Student: The target is a DUF732 domain-containing protein from Mycolicibacterium, possibly just one domain of it. Its sequence is: MFDRRRVVSKIGVTLGAIALGTAASLAQAAPAAADNEQFLHGLEERYAFMTPQQLLAAGHKACAVVNTGVPAADASDVIDHQWGLSPSVAMDIVTSAITNLDC

The starting binder is a nanobody, and both chains are numbered sequentially: EVQLVESGGGVVQPGGSLRLSCAASGSIDDILLMAWYRQAPGKQRELVALITGRGRIRSADSVKGRFTISRVNAKDTVYLQMNSLRPEDTALYYCYMFAPVDGDSGQYWGQGTLVTVSS

Here is the predicted structure of the unmutated complex.
Amino acid sequence: MFDRRRVVSKIGVTLGAIALGTAASLAQAAPAAADNEQFLHGLEERYAFMTPQQLLAAGHKACAVVNTGVPAADASDVIDHQWGLSPSVAMDIVTSAITNLDC
Amino acid sequence: EVQLVESGGGVVQPGGSLRLSCAASGSIDDILLMAWYRQAPGKQRELVALITGRGRIRSADSVKGRFTISRVNAKDTVYLQMNSLRPEDTALYYCYMFAPVDGDSGQYWGQGTLVTVSS
């Protein structure tokens, strides 16, 4: 009777990481650090209610959607929905992501 | 592992109709976007139609007025009604769903269903 502890262990967590790593979108289109700085430029000050990490997360998800061929306006609707933003804030994030995060 | 499964493809004459279906093999929480893409031989994959979680719909100009995307809110299912089919609609049609959570890509693709429009 082999090791019941391994059955209960965090195999799901490890598989989740593997699934993320092996998914067709393993790279969430994360650009270089200089691109992140350009993306955040101005956004951090205008939208101080979001942390830089939250802004980058929203920007990378915008890139993931846009890179499939979804128009910016529809990606903006998705980002607005996900983050509880306003249409203008979501579009600003999407536009900055397209310009600066190489999507 | 959740997979998207397309069905409804086949061979049809010009002017005919087909309805494509796409369903998840398991549960996907908080789907924010559902879409259909197609790839014809020798061409790049292109967006055909999308519907967002809030019900915003967009279709490619080449299929406007002929193709209609819809979803069943109680199920992780999306449809593509294809009317007035033309030979240039011949392609492999892929289902896509976007359902991200923090730290997760949240992108789901189907294997594709073939649509052939020929006399």
């Amino acid at each position: 009777m082999f090791d019941r502890r391994r059955v209960v262990s965090k195999i799901g967590v490890t598989l989740g990481a593997i699934a993320l790593g092996t998914a067709a979108s393993l790279a969430q289109a994360a650009p270089a650090a200089a691109d992140n700085e350009q993306f955040l430029h101005g956004l951090e000050e205008r939208y101080a209610f979001m942390t830089p990490q939250q802004l980058l997360a929203a920007g990378h998800k915008a890139c993931a959607v846009v890179n499939t061929g979804v128009p910016a306006a529809d990606a903006s609707d998705v980002i607005d929905h996900q983050w509880g933003l306003s249409p203008s804030v979501a579009m600003d994030i999407v536009t900055s992501a397209i310009t600066n995060l190489d999507c | 592992e959740v997979q998207l499964v397309e069905s409804g493809g086949g061979v049809v004459q010009p002017g005919g109709s087909l309805r494509l279906s796409c369903a998840a093999s398991g549960s996907i929480d908080d789907i924010l976007l559902m879409a259909w893409y197609r790839q014809a031989p020798g061409k790049q994959r292109e967006l055909v139609a999308l519907i967002t979680g809030r019900g915003r719909i967009r279709s490619a100009d080449s299929v406007k007025g002929r193709f209609t995307i819809s979803r069943v809110n109680a199920k992780d299912t999306v449809y593509l009604q294809m009317n007035s089919l033309r030979p240039e609609d011949t392609a492999l049609y892929y289902c896509y769903m976007f359902a991200p959570v923090d730290g997760d890509s949240g992108q789901y693709w189907g294997q594709g269903t073939l649509v052939t429009v020929s006399s």

Where does it sit?

Tutor: On a mostly helical patch from Lys61 to Gln82, with a short loop at Gly69 to Pro71. Every residue we name in that range is the target's, and every substitution is in the binder. All structures and binding effects here are computed, not measured.

Student: Gln107 in CDR3 only grazes the target's Ala64 and Thr68. Before I order Gln107His, does it hurt binding?

Tutor: Yes, predicted binding suffers badly, and no reliable pose emerges. Such faint contacts don't explain the loss.

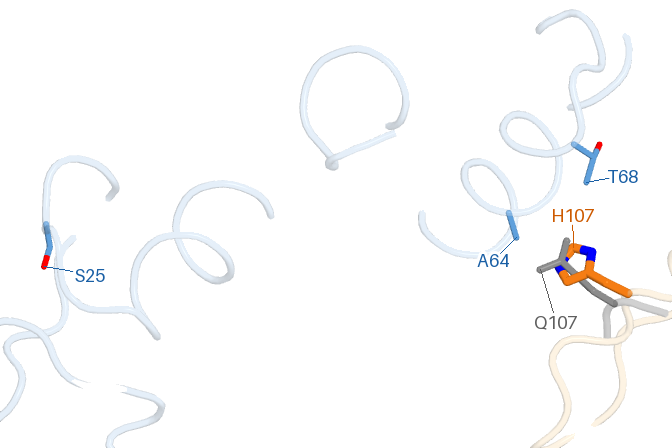
Gln107His near the target's Ala64 and Thr68, with the old side chain gray, the new one orange and target residues blue. Dashes in these pictures mark polar contacts in a single prediction; the discussion ignores those that don't recur across predictions.

Student: Thr52 in CDR2 hydrogen-bonds to Asp77, and Pro100 in CDR3 rests on Lys61 and Gln82. How does Thr52Gly/Pro100Asp rank against the starting design?

Tutor: Far below it, with no dependable pose. Glycine cannot supply threonine's hydroxyl, and replacing proline may loosen the loop, but either could be responsible.

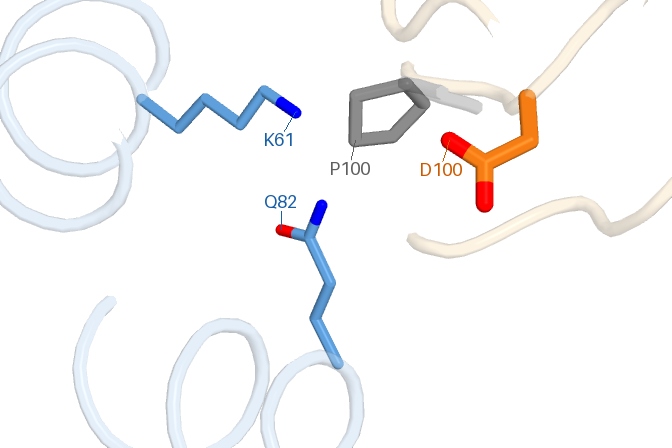
Pro100Asp with the target's Lys61 and Gln82.

Student: Neither Gly103 nor Ser105 in CDR3 touches the target steadily. How does Gly103Trp/Ser105Thr change binding?

Tutor: It sharply erodes predicted binding and leaves the pose uncertain. Perhaps the loop cannot accommodate the bulkier residues.

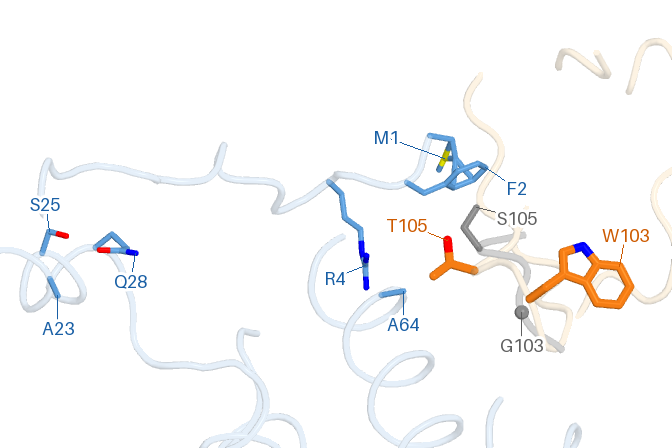
Gly103Trp/Ser105Thr with target residues including Ser25, Gln28 and Ala64.

Student: Gly53 in CDR2 brushes His81, Tyr96 in CDR3 lies against Thr68, and Pro100 and Ser105 are as before. Does Gly53Ser/Tyr96Leu/Pro100Arg/Ser105Met strengthen or weaken binding?

Tutor: It is predicted to strengthen it, making this the best design so far. Ser53 hydrogen-bonds to His81, and Leu96 still meets Thr68. Arg100 hydrogen-bonds to Gln82 and the backbone of His81 and Gln82. Met105 lies against Lys61, Val65 and Gln82, while its backbone hydrogen-bonds to Lys61. The longer side chains plausibly reach more surface, but none earns the credit alone.

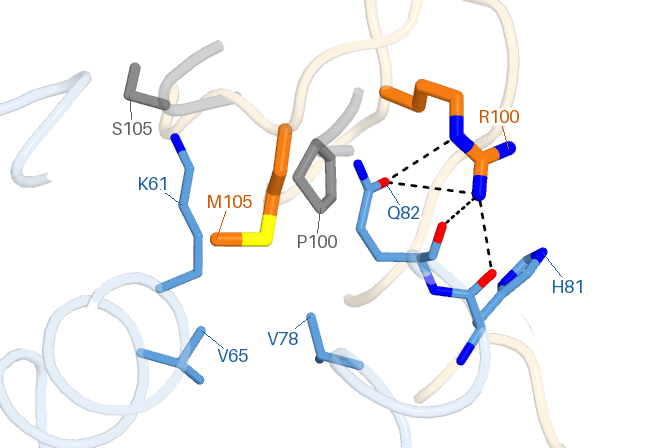
Pro100Arg and Ser105Met with the target's Lys61, Val65, His81 and Gln82.

Student: In that design, Leu33 in CDR1 covers Val70 and Val78, while Gly106 in CDR3 has no steady contact. Would Leu33Asp/Gly106Arg hurt?

Tutor: Yes, predicted binding drops steeply, with no trustworthy pose. Burying a charge against two valines is probably costly, though Arg106 may contribute.

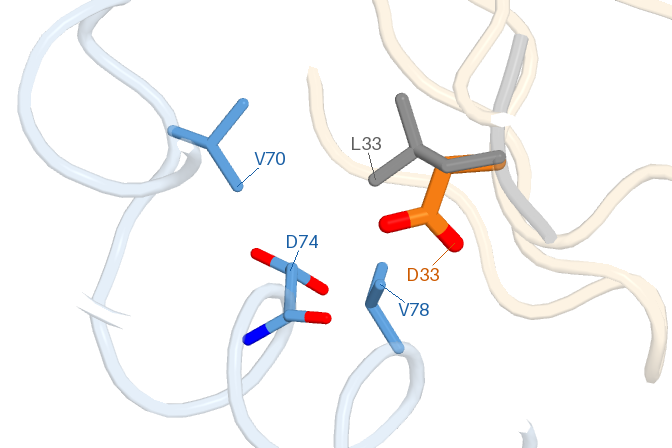
Leu33Asp with the target's Val70, Asp74 and Val78.

Student: In CDR2, Arg54 forms a salt bridge with Asp80, and Arg56 with Asp74 and Asp77. Where does Arg54Val/Arg56Gln rank?

Tutor: Far below the best design so far, with no settled pose. The likely cause is removing two positive charges that face three aspartates.

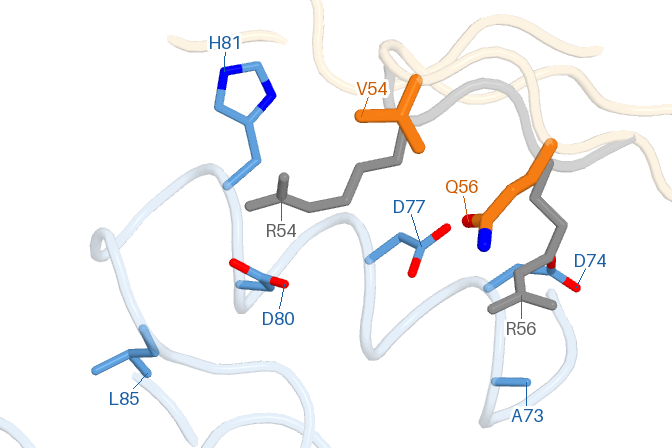
Arg54Val/Arg56Gln with the target's Asp74, Asp77 and Asp80.

Student: Arg54 also leans on Asp77. What does Arg54Lys do by itself?

Tutor: It leaves predicted binding about as is, so arginine stays. Lysine keeps the Asp80 salt bridge and the Asp77 contact, suggesting that either long, positive side chain serves.

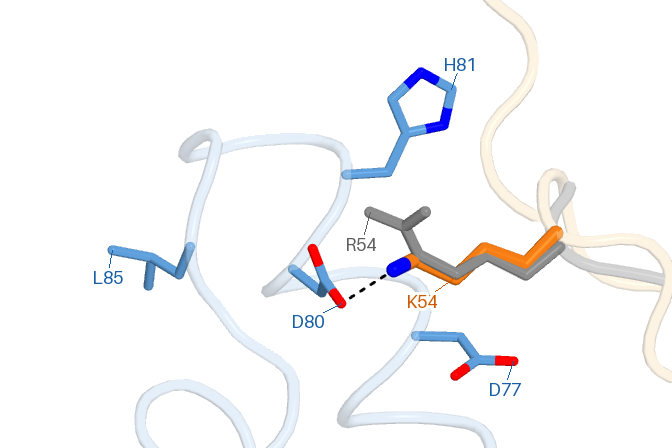
Arg54Lys with the target's Asp77, Asp80 and His81.

Student: Leu96 touches Thr68, and Arg100 hydrogen-bonds to His81 and Gln82. Is Leu96Met/Arg100Leu stronger or weaker?

Tutor: It is predicted to be stronger and becomes the best design so far. Met96 only skims Thr68, Leu100 rests on Gln82, and the binder's Asp30 gains a hydrogen bond to His81. With Arg100's bonds gone, the contacts offer no clear explanation.

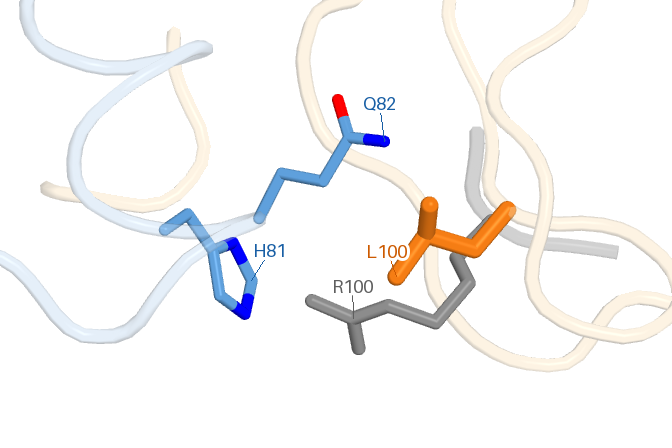
Arg100Leu with the target's His81 and Gln82.

Student: Leu32 in CDR1 contacts Val78 and His81, Leu50 in CDR2 contacts Val70 and Asp74, and Arg54 and Arg56 hold their salt bridges. Does Leu32Val/Leu50Val/Arg54Tyr/Arg56Leu hurt?

Tutor: Yes, predicted binding suffers greatly. The nanobody shifts to another pose, against the target's Met91, Asp92, Thr95 and Thr99. Shorter leucine replacements and lost charges probably undo the original fit together.

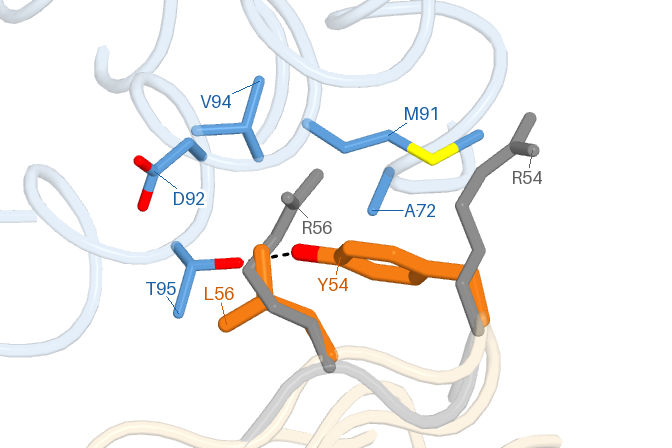
Arg54Tyr and Arg56Leu with the target's Met91, Asp92 and Thr95.

Student: Phe98 in CDR3 sits against Val65 and Thr68. How does Phe98Asn rank?

Tutor: Far below the best design so far, without a reliable pose. A small polar amide presumably cannot cover this largely nonpolar spot.

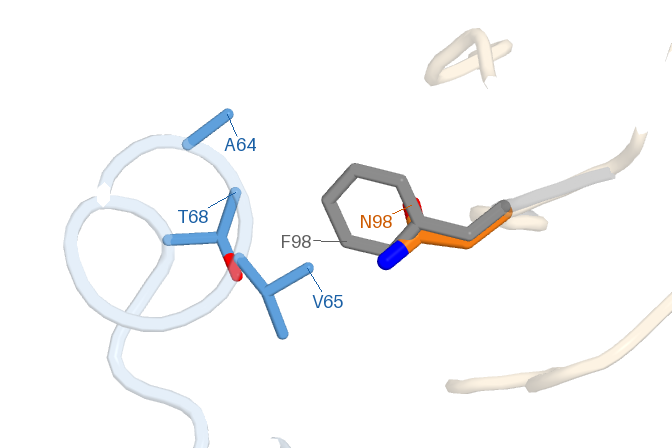
Phe98Asn with the target's Ala64, Val65 and Thr68.

Student: And how does Phe98Leu, at the same spot, change binding?

Tutor: It severely erodes predicted binding, again leaving the pose unresolved. Being hydrophobic seems insufficient, so the ring's size or flatness probably matters.

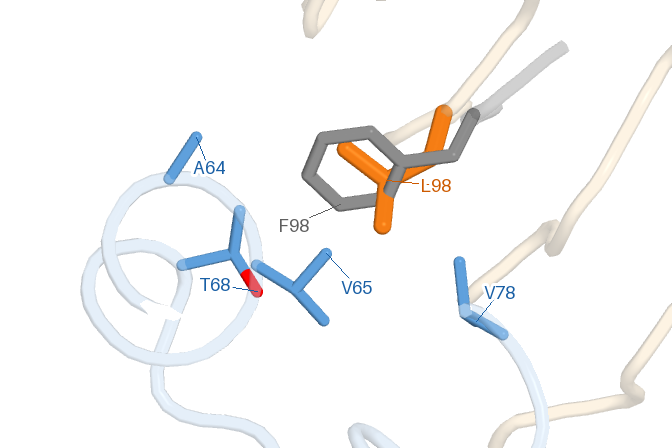
Phe98Leu with the target's Val65, Thr68 and Val78.

Student: Does Phe98Tyr strengthen or weaken it?

Tutor: It is predicted to weaken it greatly. Tyr98 keeps Val65 but loses Thr68, while the binder's Leu33 loses Val70 and Met105 loses Val65. The fit may be too close for an extra hydroxyl.

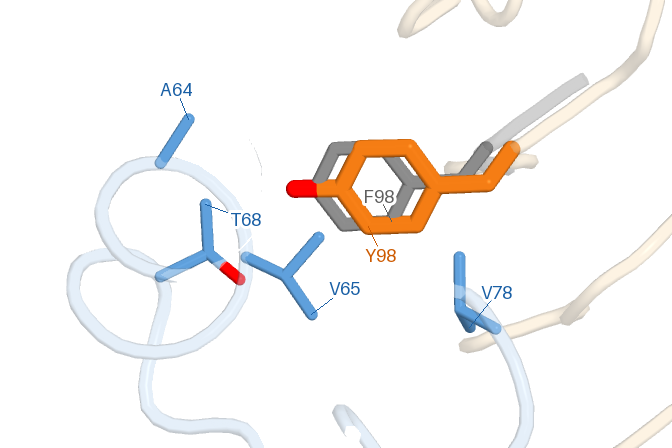
Phe98Tyr with the target's Val65, Thr68 and Val78.

Student: Asp104 in CDR3 forms a salt bridge with Lys61, Leu50 lies on Val70, and Arg54 and Arg56 pair with the aspartates. Would Leu50Arg/Arg54Gln/Arg56Asp/Asp104Ser hurt?

Tutor: Yes, heavily in the prediction, and no clear pose remains. It removes several salt bridges, points an acid at acids and puts a charge beside Val70. Any of these could contribute.

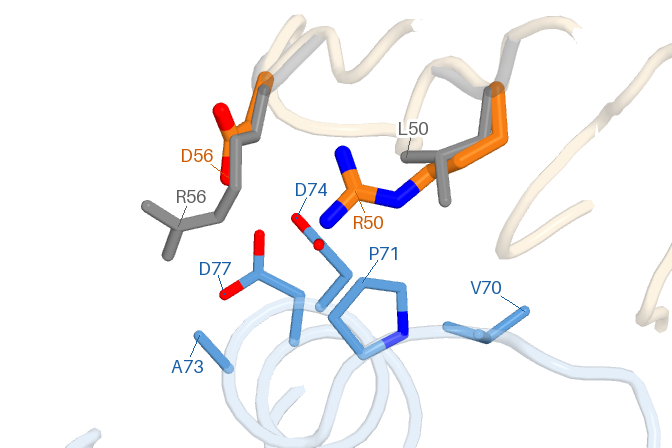
Leu50Arg and Arg56Asp with the target's Val70, Asp74 and Asp77.

Student: Arg58 in CDR2 has a salt bridge with Asp74, and Leu100 rests on Gln82. Where does Arg58Ser/Leu100Arg rank?

Tutor: Above the reference in predicted binding, so it becomes the best design so far. Ser58 hydrogen-bonds to Asp74, Arg100 hydrogen-bonds to Gln82, and Phe98 also reaches Ala64. With Arg56 already pairing with Asp74, a second arginine may be unnecessary, though the two substitutions can't be separated.

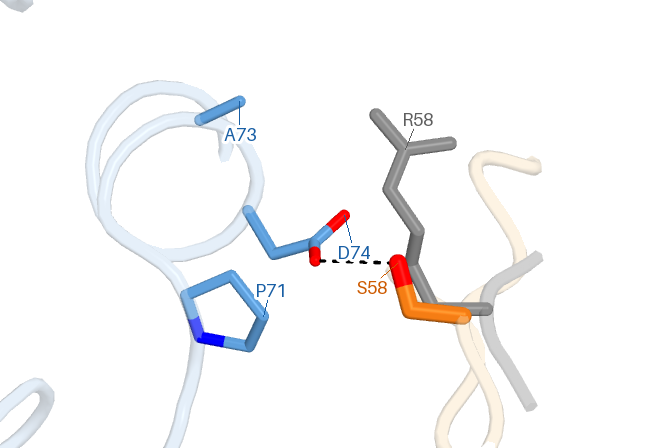
Arg58Ser with the target's Pro71, Ala73 and Asp74.

Student: Leu50 still meets Val70 and Asp74, and Phe98 now spans Ala64, Val65 and Thr68. What does Leu50Phe/Phe98Leu do?

Tutor: It sharply erodes predicted binding, with no credible pose. Phe98Leu did that alone earlier, so we learn little about Phe50.

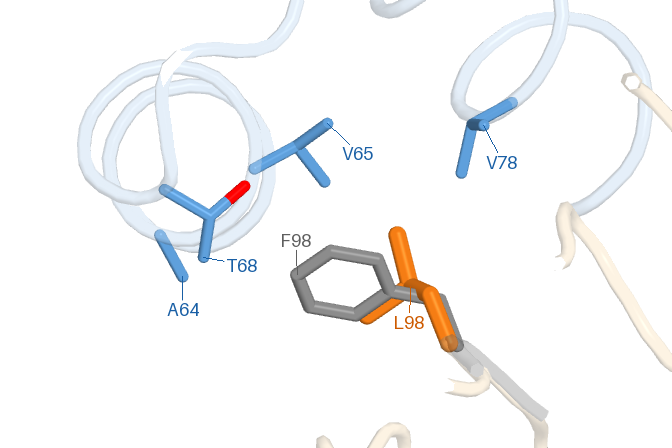
Phe98Leu with the target's Ala64, Val65 and Thr68.

Student: Met105 lies along Lys61 and hydrogen-bonds to it through the backbone. Is Met105Ser stronger or weaker?

Tutor: It is predicted to be much weaker. Serine keeps the backbone bond and adds one to Gln82, but no longer packs against Lys61. Phe98 also loses Thr68, and Arg100 its bond to Gln82. Methionine's length seems to support this whole part of the interface.

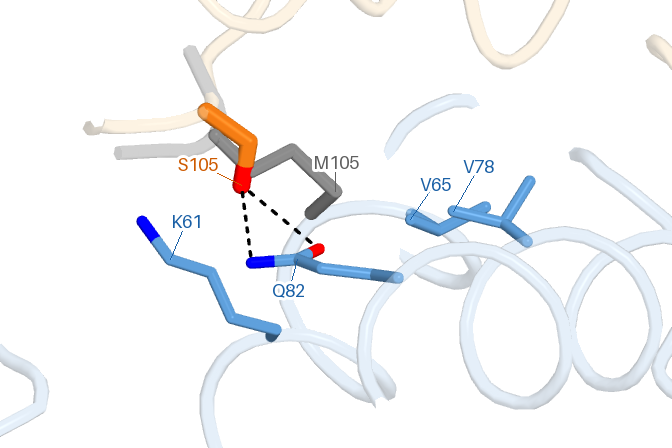
Met105Ser with the target's Lys61, Val65 and Gln82.

Student: Back to Leu50, on Val70 and Asp74. Before I order Leu50Ile, does it hurt?

Tutor: Yes, predicted binding suffers. Isoleucine keeps both contacts and adds Pro71, so the contacts don't explain it. Branching nearer the backbone may fit less well.

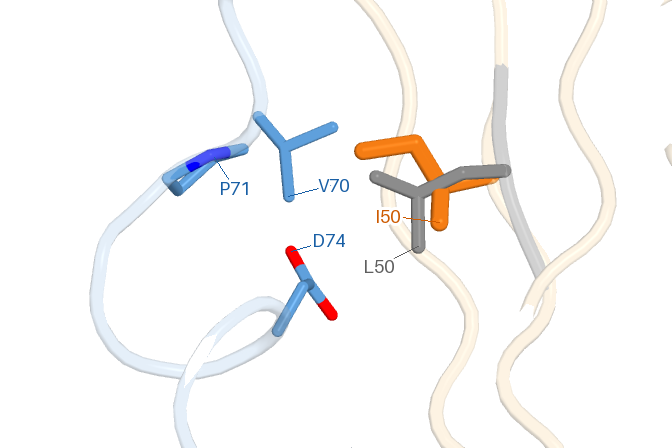
Leu50Ile with the target's Val70, Pro71 and Asp74.

Student: Ser53 hydrogen-bonds to His81. How does Ser53Gly rank?

Tutor: Above the best design so far in predicted binding, so it is kept. Gly53 hardly reaches His81, while Met96 settles against Thr68. The hydrogen bond appears dispensable, and glycine may suit the loop's shape better.

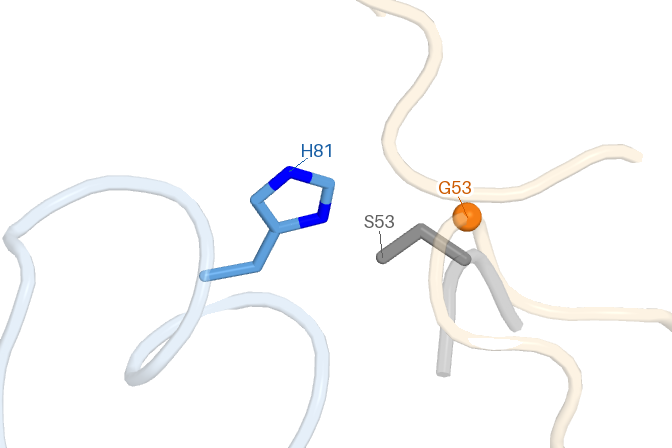
Ser53Gly with the target's His81.

Student: Which design is best overall?

Tutor: That last mutant, which differs from the start by Arg58Ser/Tyr96Met/Pro100Arg/Ser105Met. It has a confidently modelled interface and far better predicted binding: EVQLVESGGGVVQPGGSLRLSCAASGSIDDILLMAWYRQAPGKQRELVALITGRGRISSADSVKGRFTISRVNAKDTVYLQMNSLRPEDTALYYCMMFARVDGDMGQYWGQGTLVTVSS

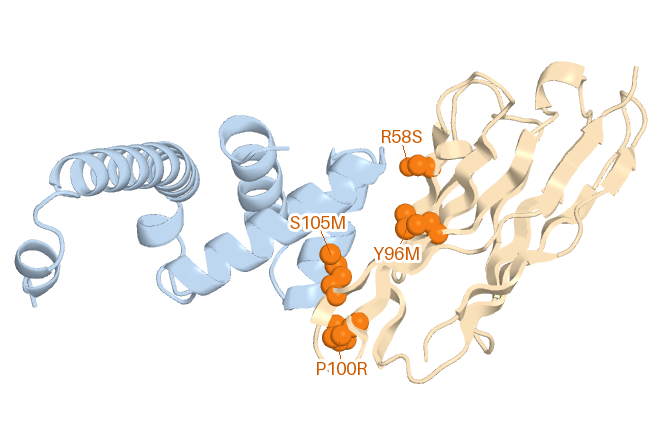
The final complex, with the target pale blue, the binder pale orange and side chains that differ from the start as orange spheres.

Student: So what does this target want from a binder?

Tutor: The predictions favor closely fitted nonpolar contacts flanked by complementary charges. Single substitutions give the firmest evidence: phenylalanine at binder position 98 against Ala64, Val65 and Thr68, methionine over serine at 105 along Lys61, leucine over isoleucine at 50 against Val70, and glycine over serine at 53. Arginine and lysine serve alike at 54, facing Asp80.

With less direct evidence, they favor keeping Leu32 and Leu33 over Val78, Thr52 and Arg56 toward Asp77 and Asp74, and Asp104 toward Lys61. Ser58, Met96 and Arg100 belong to the best combination but are never tested alone. Framework Tyr37 hydrogen-bonds to Thr68, and is never varied.

They disfavor stripping positive charge from both 54 and 56, putting charges against the valines, replacing Phe98 even conservatively, and altering CDR3 casually where it scarcely touches the target, as at Gln107.